# Reading a minibinder interface on R02472

A tyrosine on a target helix lies at the heart of this site, with a hydrophobic patch to one side and a group of basic side chains to the other. The target is the uncharacterized protein R02472 from Rhizobium meliloti, and the binder is a helical minibinder of 83 residues.

Target sequence: MRAAAPALSLLLCCTAPANAQQPEPDCRKAVSQMDLNICADQDYRAADAELNKTYRLVVAAMQATDKELGDIDAAYAGALEALKKAQRAWIGYRDGQCELAGFEARGGSMEPMLVSGCLAELTRKRTAELKELMESAEN

Starting binder: MLEKVREEAEESIEDQYNKKVKGQLEHSDPLLSAVFLSRGLTQFQDYVKYIVADDVGLDNDDDETEKKLEAIAKEVFDEYVNQ

All structures and binding changes here are computed by a model, and none is measured. Each design makes substitutions in the incumbent, the best binder so far, and is compared with it.

## 1. Leu31→Ser + Asp46→Gln

On the binder's second helix, Leu31 rests against target Met34, while Asp46 forms a salt bridge with target Arg94, touches Ile91 and lies near Asp48. What happens when both become neutral and polar?

The design is predicted to bind far worse and is dropped. Ser31 only grazes Met34, and Gln46 hydrogen-bonds to Asp48 but loses Arg94 and Ile91. The missing salt bridge is a plausible cause, though neither substitution is isolated.

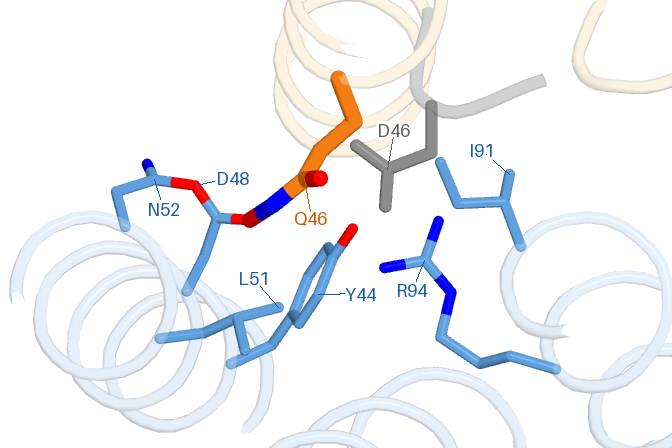
Asp46→Gln near target Asp48, Ile91 and Arg94, with the old side chain gray, the new one orange and target residues blue. Dashes in these pictures mark polar contacts in a single prediction; only those that persist from model to model count as bonds in the text.

## 2. Gln24→Glu

Binder Gln24, on the first helix, brushes target Arg106 and Glu111. How does a negative charge fare here?

It probably binds worse, by the prediction, so the starting design stays. Glu24 pairs with Arg106 but also approaches Glu111, whose repulsion may offset the attraction.

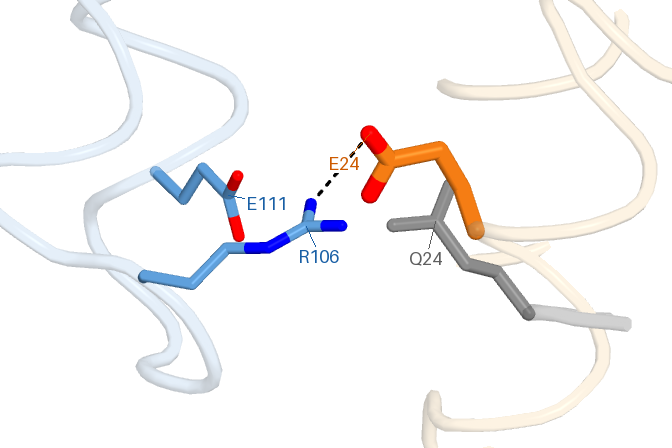
Gln24→Glu beside target Arg106 and Glu111.

## 3. Gln24→Glu + His27→Arg

Binder His27, a turn beyond Gln24, has no lasting target contact. What if it becomes arginine alongside the same glutamate substitution?

This pair is predicted to bind slightly better and becomes the incumbent. Glu24 keeps the neighbors it has in design 2, so the difference points to Arg27. The contacts do not explain it, since Arg27 merely sits near the like-charged target Arg106.

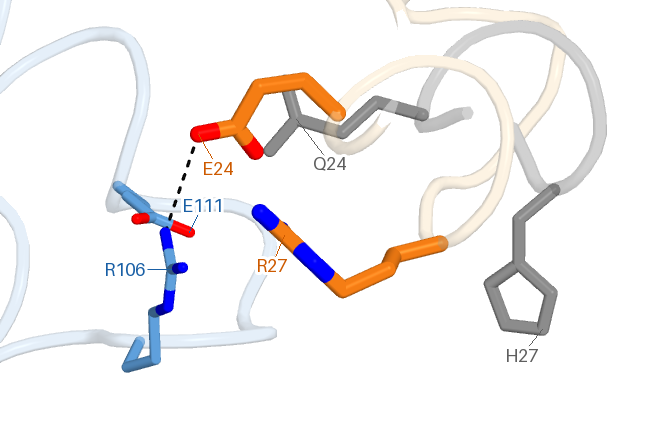
Gln24→Glu + His27→Arg with target Arg106 and Glu111.

## 4. Leu31→Gly

In the incumbent, Leu31 only skims target Met34. Does removing its side chain matter?

Predicted binding is about the same, and leucine stays. Gly31 also skims Met34, suggesting that the side chain adds little in this pose.

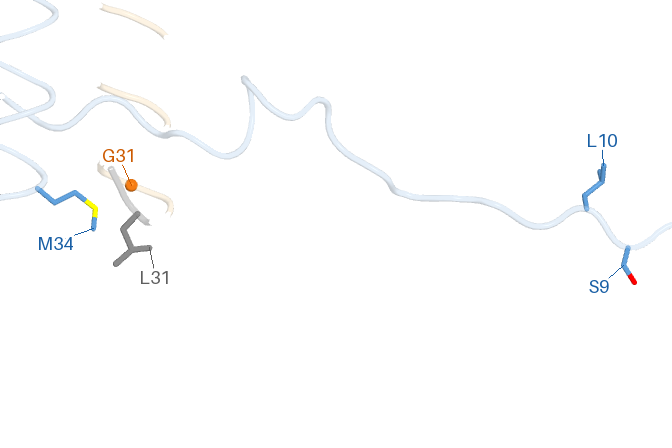
Leu31→Gly near target Ser9, Leu10 and Met34.

## 5. Lys20→Leu

Lys20, on the binder's first helix, makes a salt bridge with target Asp95. What does a hydrophobic replacement do?

The design is predicted to bind slightly more tightly, and Leu20 is carried forward. It hardly reaches Asp95, while binder Glu66 gains a distant hydrogen bond to target Asn52. The local contacts offer no clear reason for the gain.

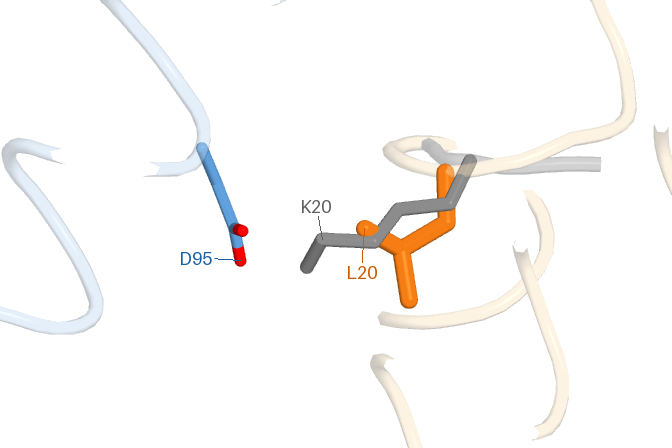
Lys20→Leu beside target Asp95.

## 6. Ser28→Arg + Lys49→Leu

Binder loop residue Ser28 lightly touches target Gly107 and Glu111, and second-helix Lys49 grazes target Asp48 and Asn52. How do arginine and leucine compare?

Predicted binding hardly moves, so neither is kept. Arg28 forms a salt bridge with Glu111 and a hydrogen bond to the target's Gly108 backbone, while Leu49 meets Asn52. Repulsion between Arg28 and target Arg106 may cancel these gains.

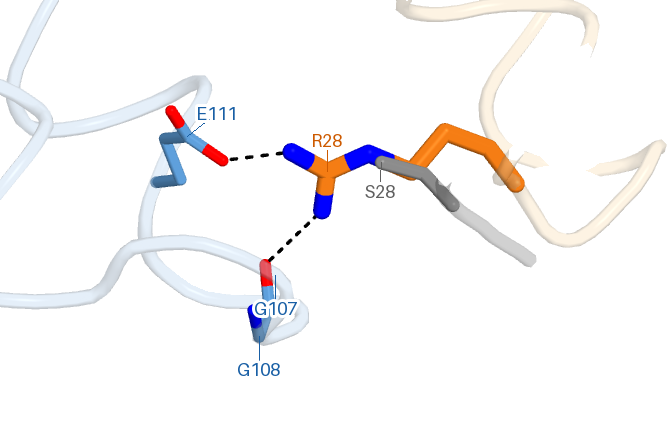
Ser28→Arg with target Gly107, Gly108 and Glu111.

## 7. Ala34→Pro

Ala34, near the start of the binder's second helix, makes faint contact with target Asn19. What follows from placing proline here?

The design is predicted to bind better and takes over as incumbent. Pro34 has no consistent target partner, so direct contacts do not explain this. Proline restricts the backbone and is often tolerated at the start of a helix, so it may steady the bound shape.

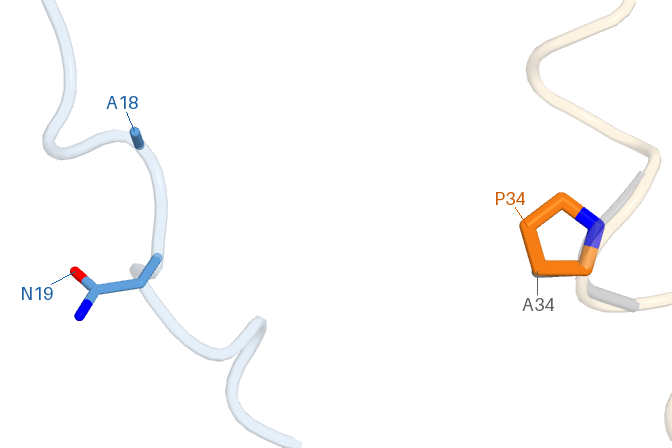
Ala34→Pro near target Ala18 and Asn19.

## 8. Arg39→Tyr

Binder Arg39, on the second helix, lies against target Tyr44, Val115 and Leu119. How does an aromatic ring do on this patch?

No real change in binding is predicted, and arginine remains. Tyr39 covers the same residues and adds target Pro112. The patch seems to accept nonpolar surface from either a ring or arginine's long stem.

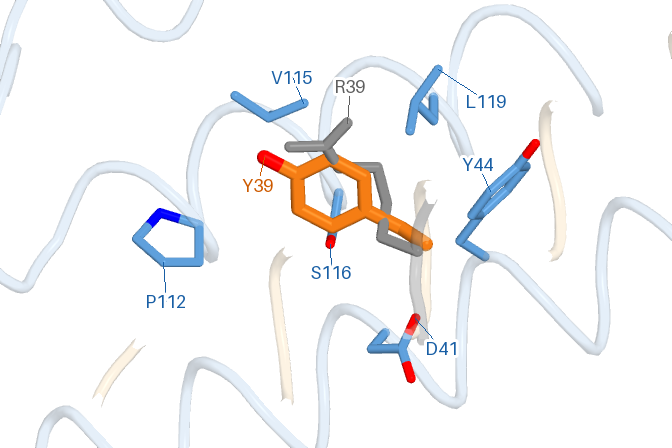
Arg39→Tyr among target Tyr44, Pro112, Val115 and Leu119.

## 9. Asp61→Tyr + Asp63→Glu

Binder loop residue Asp61 brushes target Arg56, Val59 and Gln63, while third-helix Asp63 forms a salt bridge with Arg56. What comes of enlarging both?

The design is predicted to bind about as well as the incumbent, which stays. Tyr61 settles against target Tyr55 and Val59, while Glu63 touches Arg56 without the salt bridge. Gain and loss may balance.

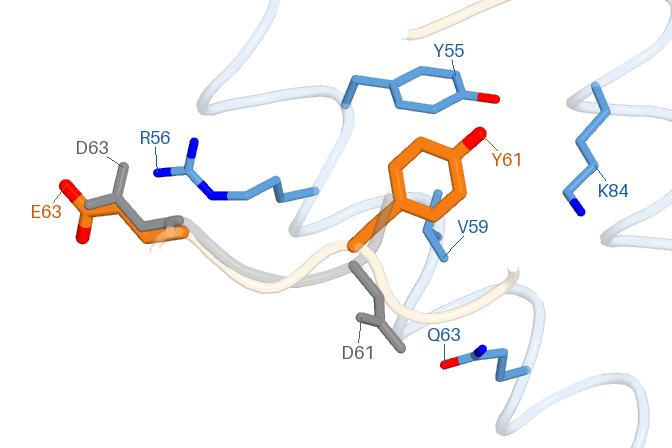
Asp61→Tyr + Asp63→Glu near target Tyr55, Arg56 and Val59.

## 10. Leu31→Gly + Asp63→Glu

Binder Leu31 still grazes target Met34, and binder Asp63 still pairs with target Arg56. How do these two substitutions behave together?

Slightly weaker binding is predicted, and both are discarded. Gly31 keeps a faint contact, Glu63 again lacks the salt bridge, and binder Asp54 loses its bridge to target Lys84. Small costs may be adding up.

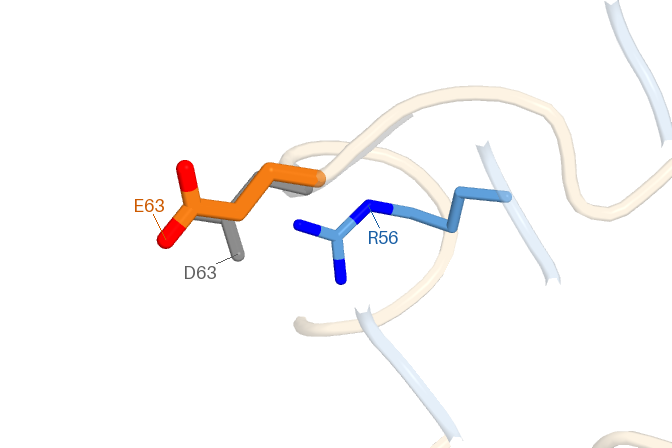
Asp63→Glu beside target Arg56.

## 11. Arg27→Lys + Phe36→Tyr

Binder Arg27 now lies along target Arg106 and forms a salt bridge with Glu111. Phe36, on the binder's second helix, rests on target Pro112. What do two conservative substitutions do?

The design is predicted to bind worse and is set aside. Tyr36 keeps Pro112 and hydrogen-bonds to Glu111, but Lys27 loses the salt bridge and packing while remaining near Arg106's positive charge. Arginine's broad guanidinium group may suit this spot better, though Tyr36 could share the blame.

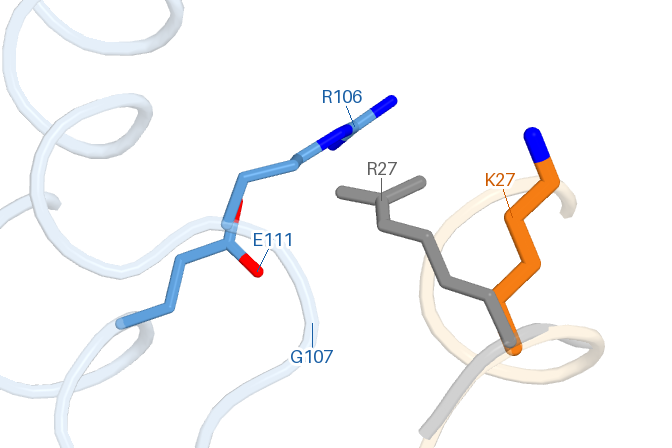
Arg27→Lys with target Arg106, Gly107 and Glu111.

## 12. Leu32→Asn

Leu32, early in the binder's second helix, contacts target Ser109 and Pro112. What if it becomes polar?

Binding is predicted to be essentially unchanged, so leucine stays. Asn32 trades that packing for a hydrogen bond to target Asn37, apparently an even exchange.

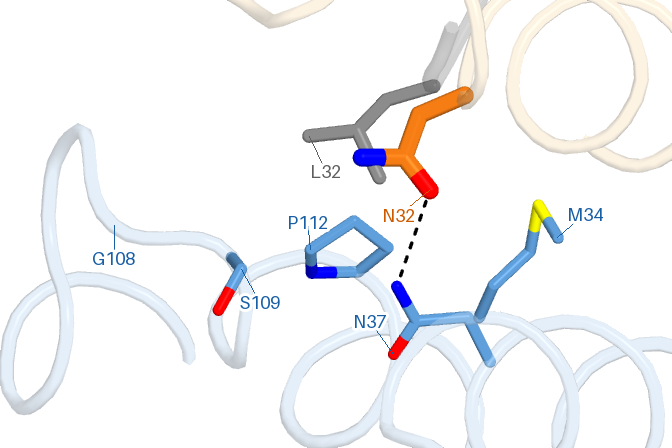
Leu32→Asn near target Asn37, Ser109 and Pro112.

## 13. Phe36→Ile + Asp61→Tyr

Binder Phe36 sits on target Pro112, and binder Asp61 only skirts target Arg56, Val59 and Gln63. What results from removing one ring and adding another?

This design is predicted to bind slightly better, and both substitutions enter the incumbent. Ile36 keeps the Pro112 contact, and Tyr61 lies against Arg56. An aromatic ring can pair favorably with arginine, but neither substitution can be credited alone.

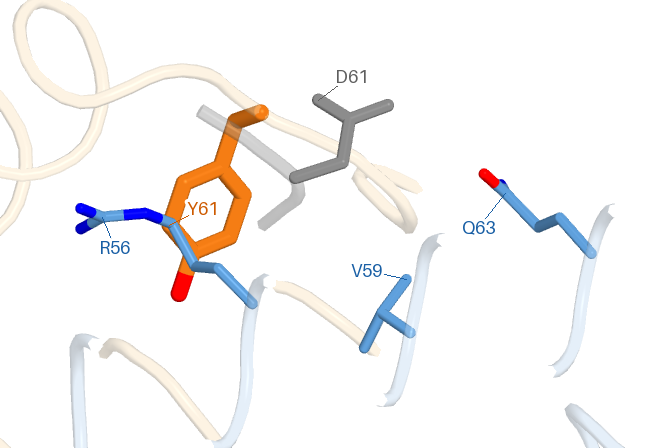
Asp61→Tyr with target Arg56, Val59 and Gln63.

## 14. Leu32→Asn + Asn60→Asp

Binder Leu32 now touches target Met34 and Ser109. Asn60, in a binder loop, contacts target Val59 and hydrogen-bonds to Gln63. How does a more polar pair perform?

The prediction puts binding level with the incumbent, which remains. Asn32 bonds to target Asn37 and touches Pro112, while Asp60 keeps the Gln63 bond but loses Val59. Either side chain at position 60 can accept a hydrogen bond, which may explain the tolerance.

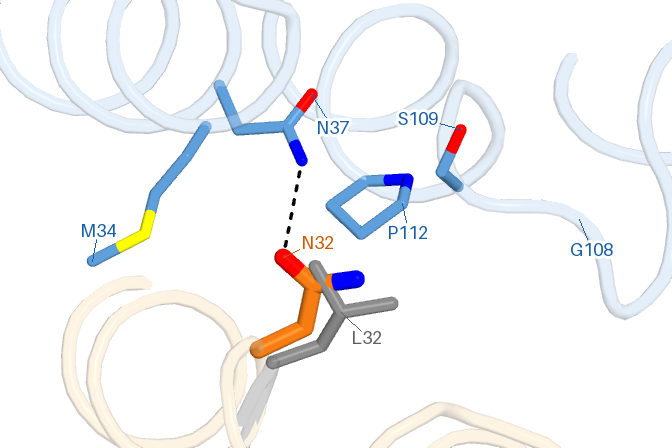
Leu32→Asn among target Met34, Asn37, Ser109 and Pro112.

## 15. Lys49→His

Binder Lys49 scarcely reaches target Asp48 and Asn52. Does a shorter, mostly neutral side chain change anything?

The design is predicted to bind about equally and is not kept. His49 only brushes Asn52, consistent with a position at the margin of the interface.

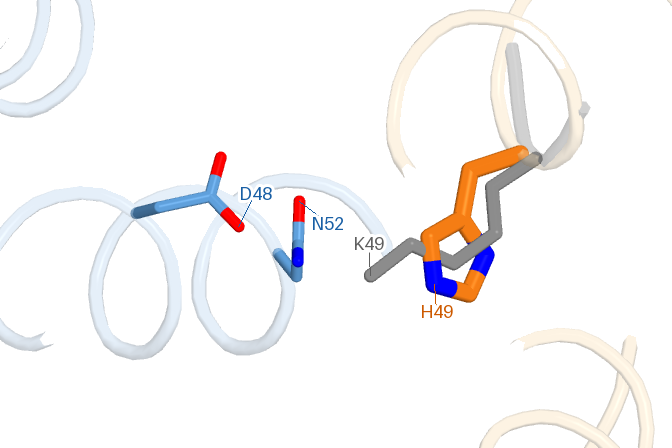
Lys49→His near target Asp48 and Asn52.

## 16. Arg27→Trp

Binder Arg27 lies against target loop residues Arg106 and Gly107 and pairs with Glu111. How does a large aromatic side chain fare there?

It is predicted to bind far more weakly, so arginine stays. The binder cannot be placed reliably, leaving no new contacts to interpret. Lost charge pairing and added bulk are possible causes.

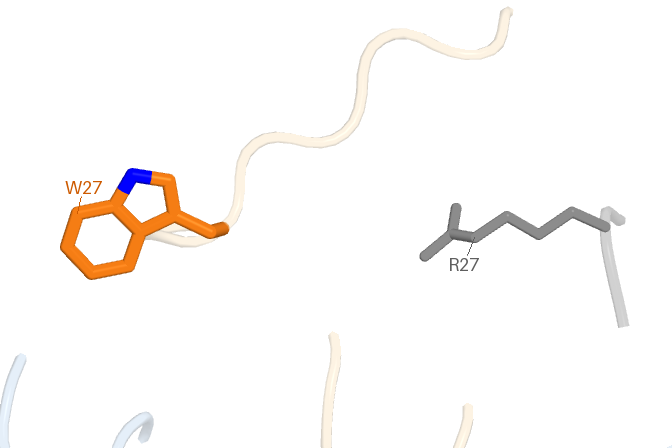
Arg27→Trp, with the old binder laid onto the new pose.

## 17. Ile51→Leu + Glu66→Asp

Ile51, on the binder's second helix, contacts target Arg88 and Ile91, while third-helix Glu66 pairs with target Arg56. What happens when their shapes change but their chemistry does not?

Predicted binding holds steady, and the incumbent stands. Leu51 and Asp66 keep the same partners, suggesting some freedom of shape at both positions, although binder Asp55 loses its salt bridge to Arg88.

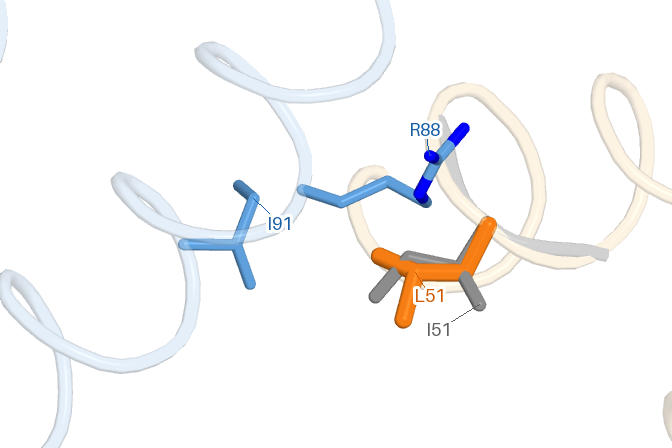
Ile51→Leu beside target Arg88 and Ile91.

## 18. Gln43→Asn + Lys49→Leu

Gln43, midway along the binder's second helix, touches target Tyr44 and Leu119 and hydrogen-bonds to Asp95. Binder Lys49 grazes target Asp48 and Asn52. What is the effect of shortening one and making the other hydrophobic?

Little difference in binding is predicted, and neither is adopted. Asn43 loses Asp95 and Leu119 but hydrogen-bonds to Tyr44, while Leu49 rests on Asn52. The new contacts may compensate for the old.

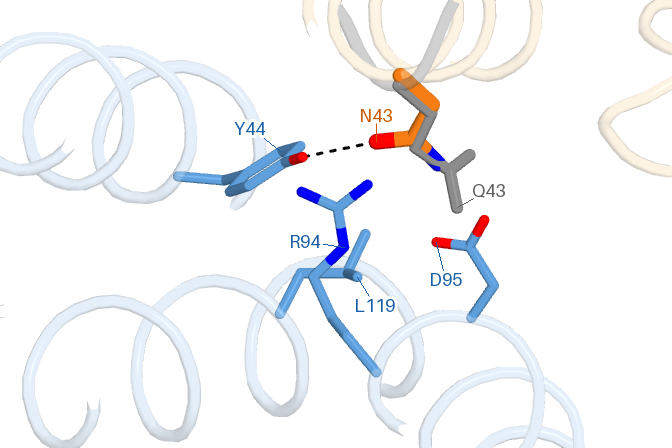
Gln43→Asn among target Tyr44, Asp95 and Leu119.

## 19. Leu32→Asn + Asp63→Glu

Binder Leu32 contacts target Met34 and Ser109, and binder Asp63 pairs with target Arg56. How does this combination compare?

It is predicted to bind much like the incumbent, which stays. Asn32 again bonds to target Asn37, and Glu63 again touches Arg56 without a salt bridge, suggesting that this bridge contributes only modestly.

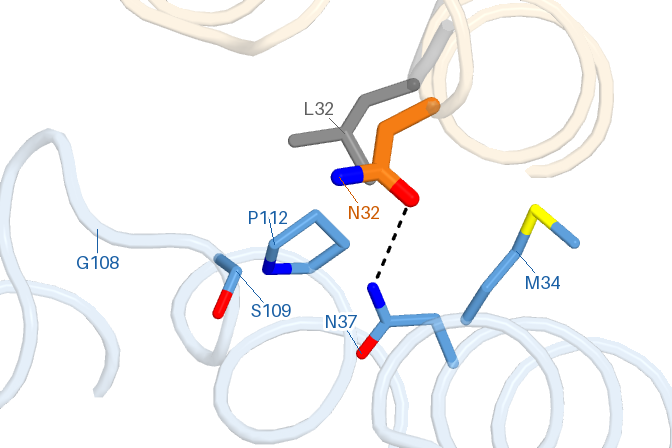
Leu32→Asn with target Met34, Asn37 and Ser109.

## The resulting binder

Design 13 is the best overall and is predicted to bind far better than the start. It carries Lys20→Leu + Gln24→Glu + His27→Arg + Ala34→Pro + Phe36→Ile + Asp61→Tyr.

Final binder: MLEKVREEAEESIEDQYNKLVKGELERSDPLLSPVILSRGLTQFQDYVKYIVADDVGLDNYDDETEKKLEAIAKEVFDEYVNQ

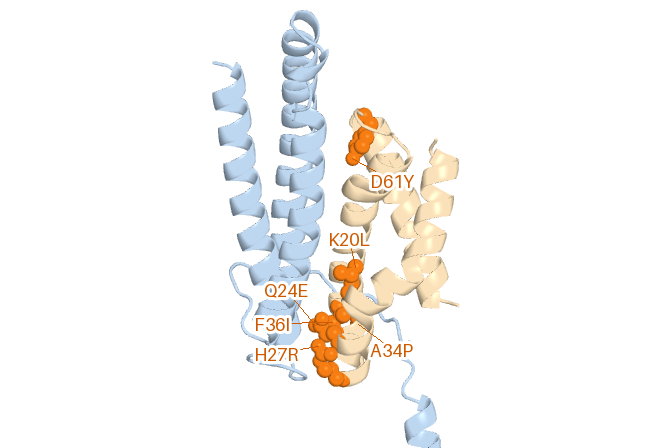
The whole final complex, with the target pale blue, the binder pale orange and the side chains that differ from the start as orange spheres.

## What this target wants from a binder

The predictions favor a binder whose second helix carries the interface. Nonpolar surface at binder positions 35, 36 and 39 covers target Ile38, Pro112, Tyr44, Val115 and Leu119, while binder Tyr50 and Ile51 meet target Ile91. Binder Ser38 and Gln43 hydrogen-bond to target Asp41 and Asp95.

Acidic binder residues face the target's basic ones: Asp46 pairs with Arg94, Asp54 with Lys84 and Arg88, Asp55 with Arg88, Asp59 with Lys84, and both Asp63 and Glu66 with Arg56. Several of these positions are never varied, so their importance is inferred from contacts.

Among the binder's substitutions, the predictions favor arginine at 27 alongside Glu24, proline at 34 and, slightly, leucine at 20 and the Ile36 and Tyr61 pair. Positions 32, 39, 49 and 51 tolerate the alternatives tried, and extra contacts alone do not ensure tighter predicted binding. The predictions argue most against tryptophan at 27, against losing Asp46 together with Leu31, and against lysine at 27 combined with tyrosine at 36.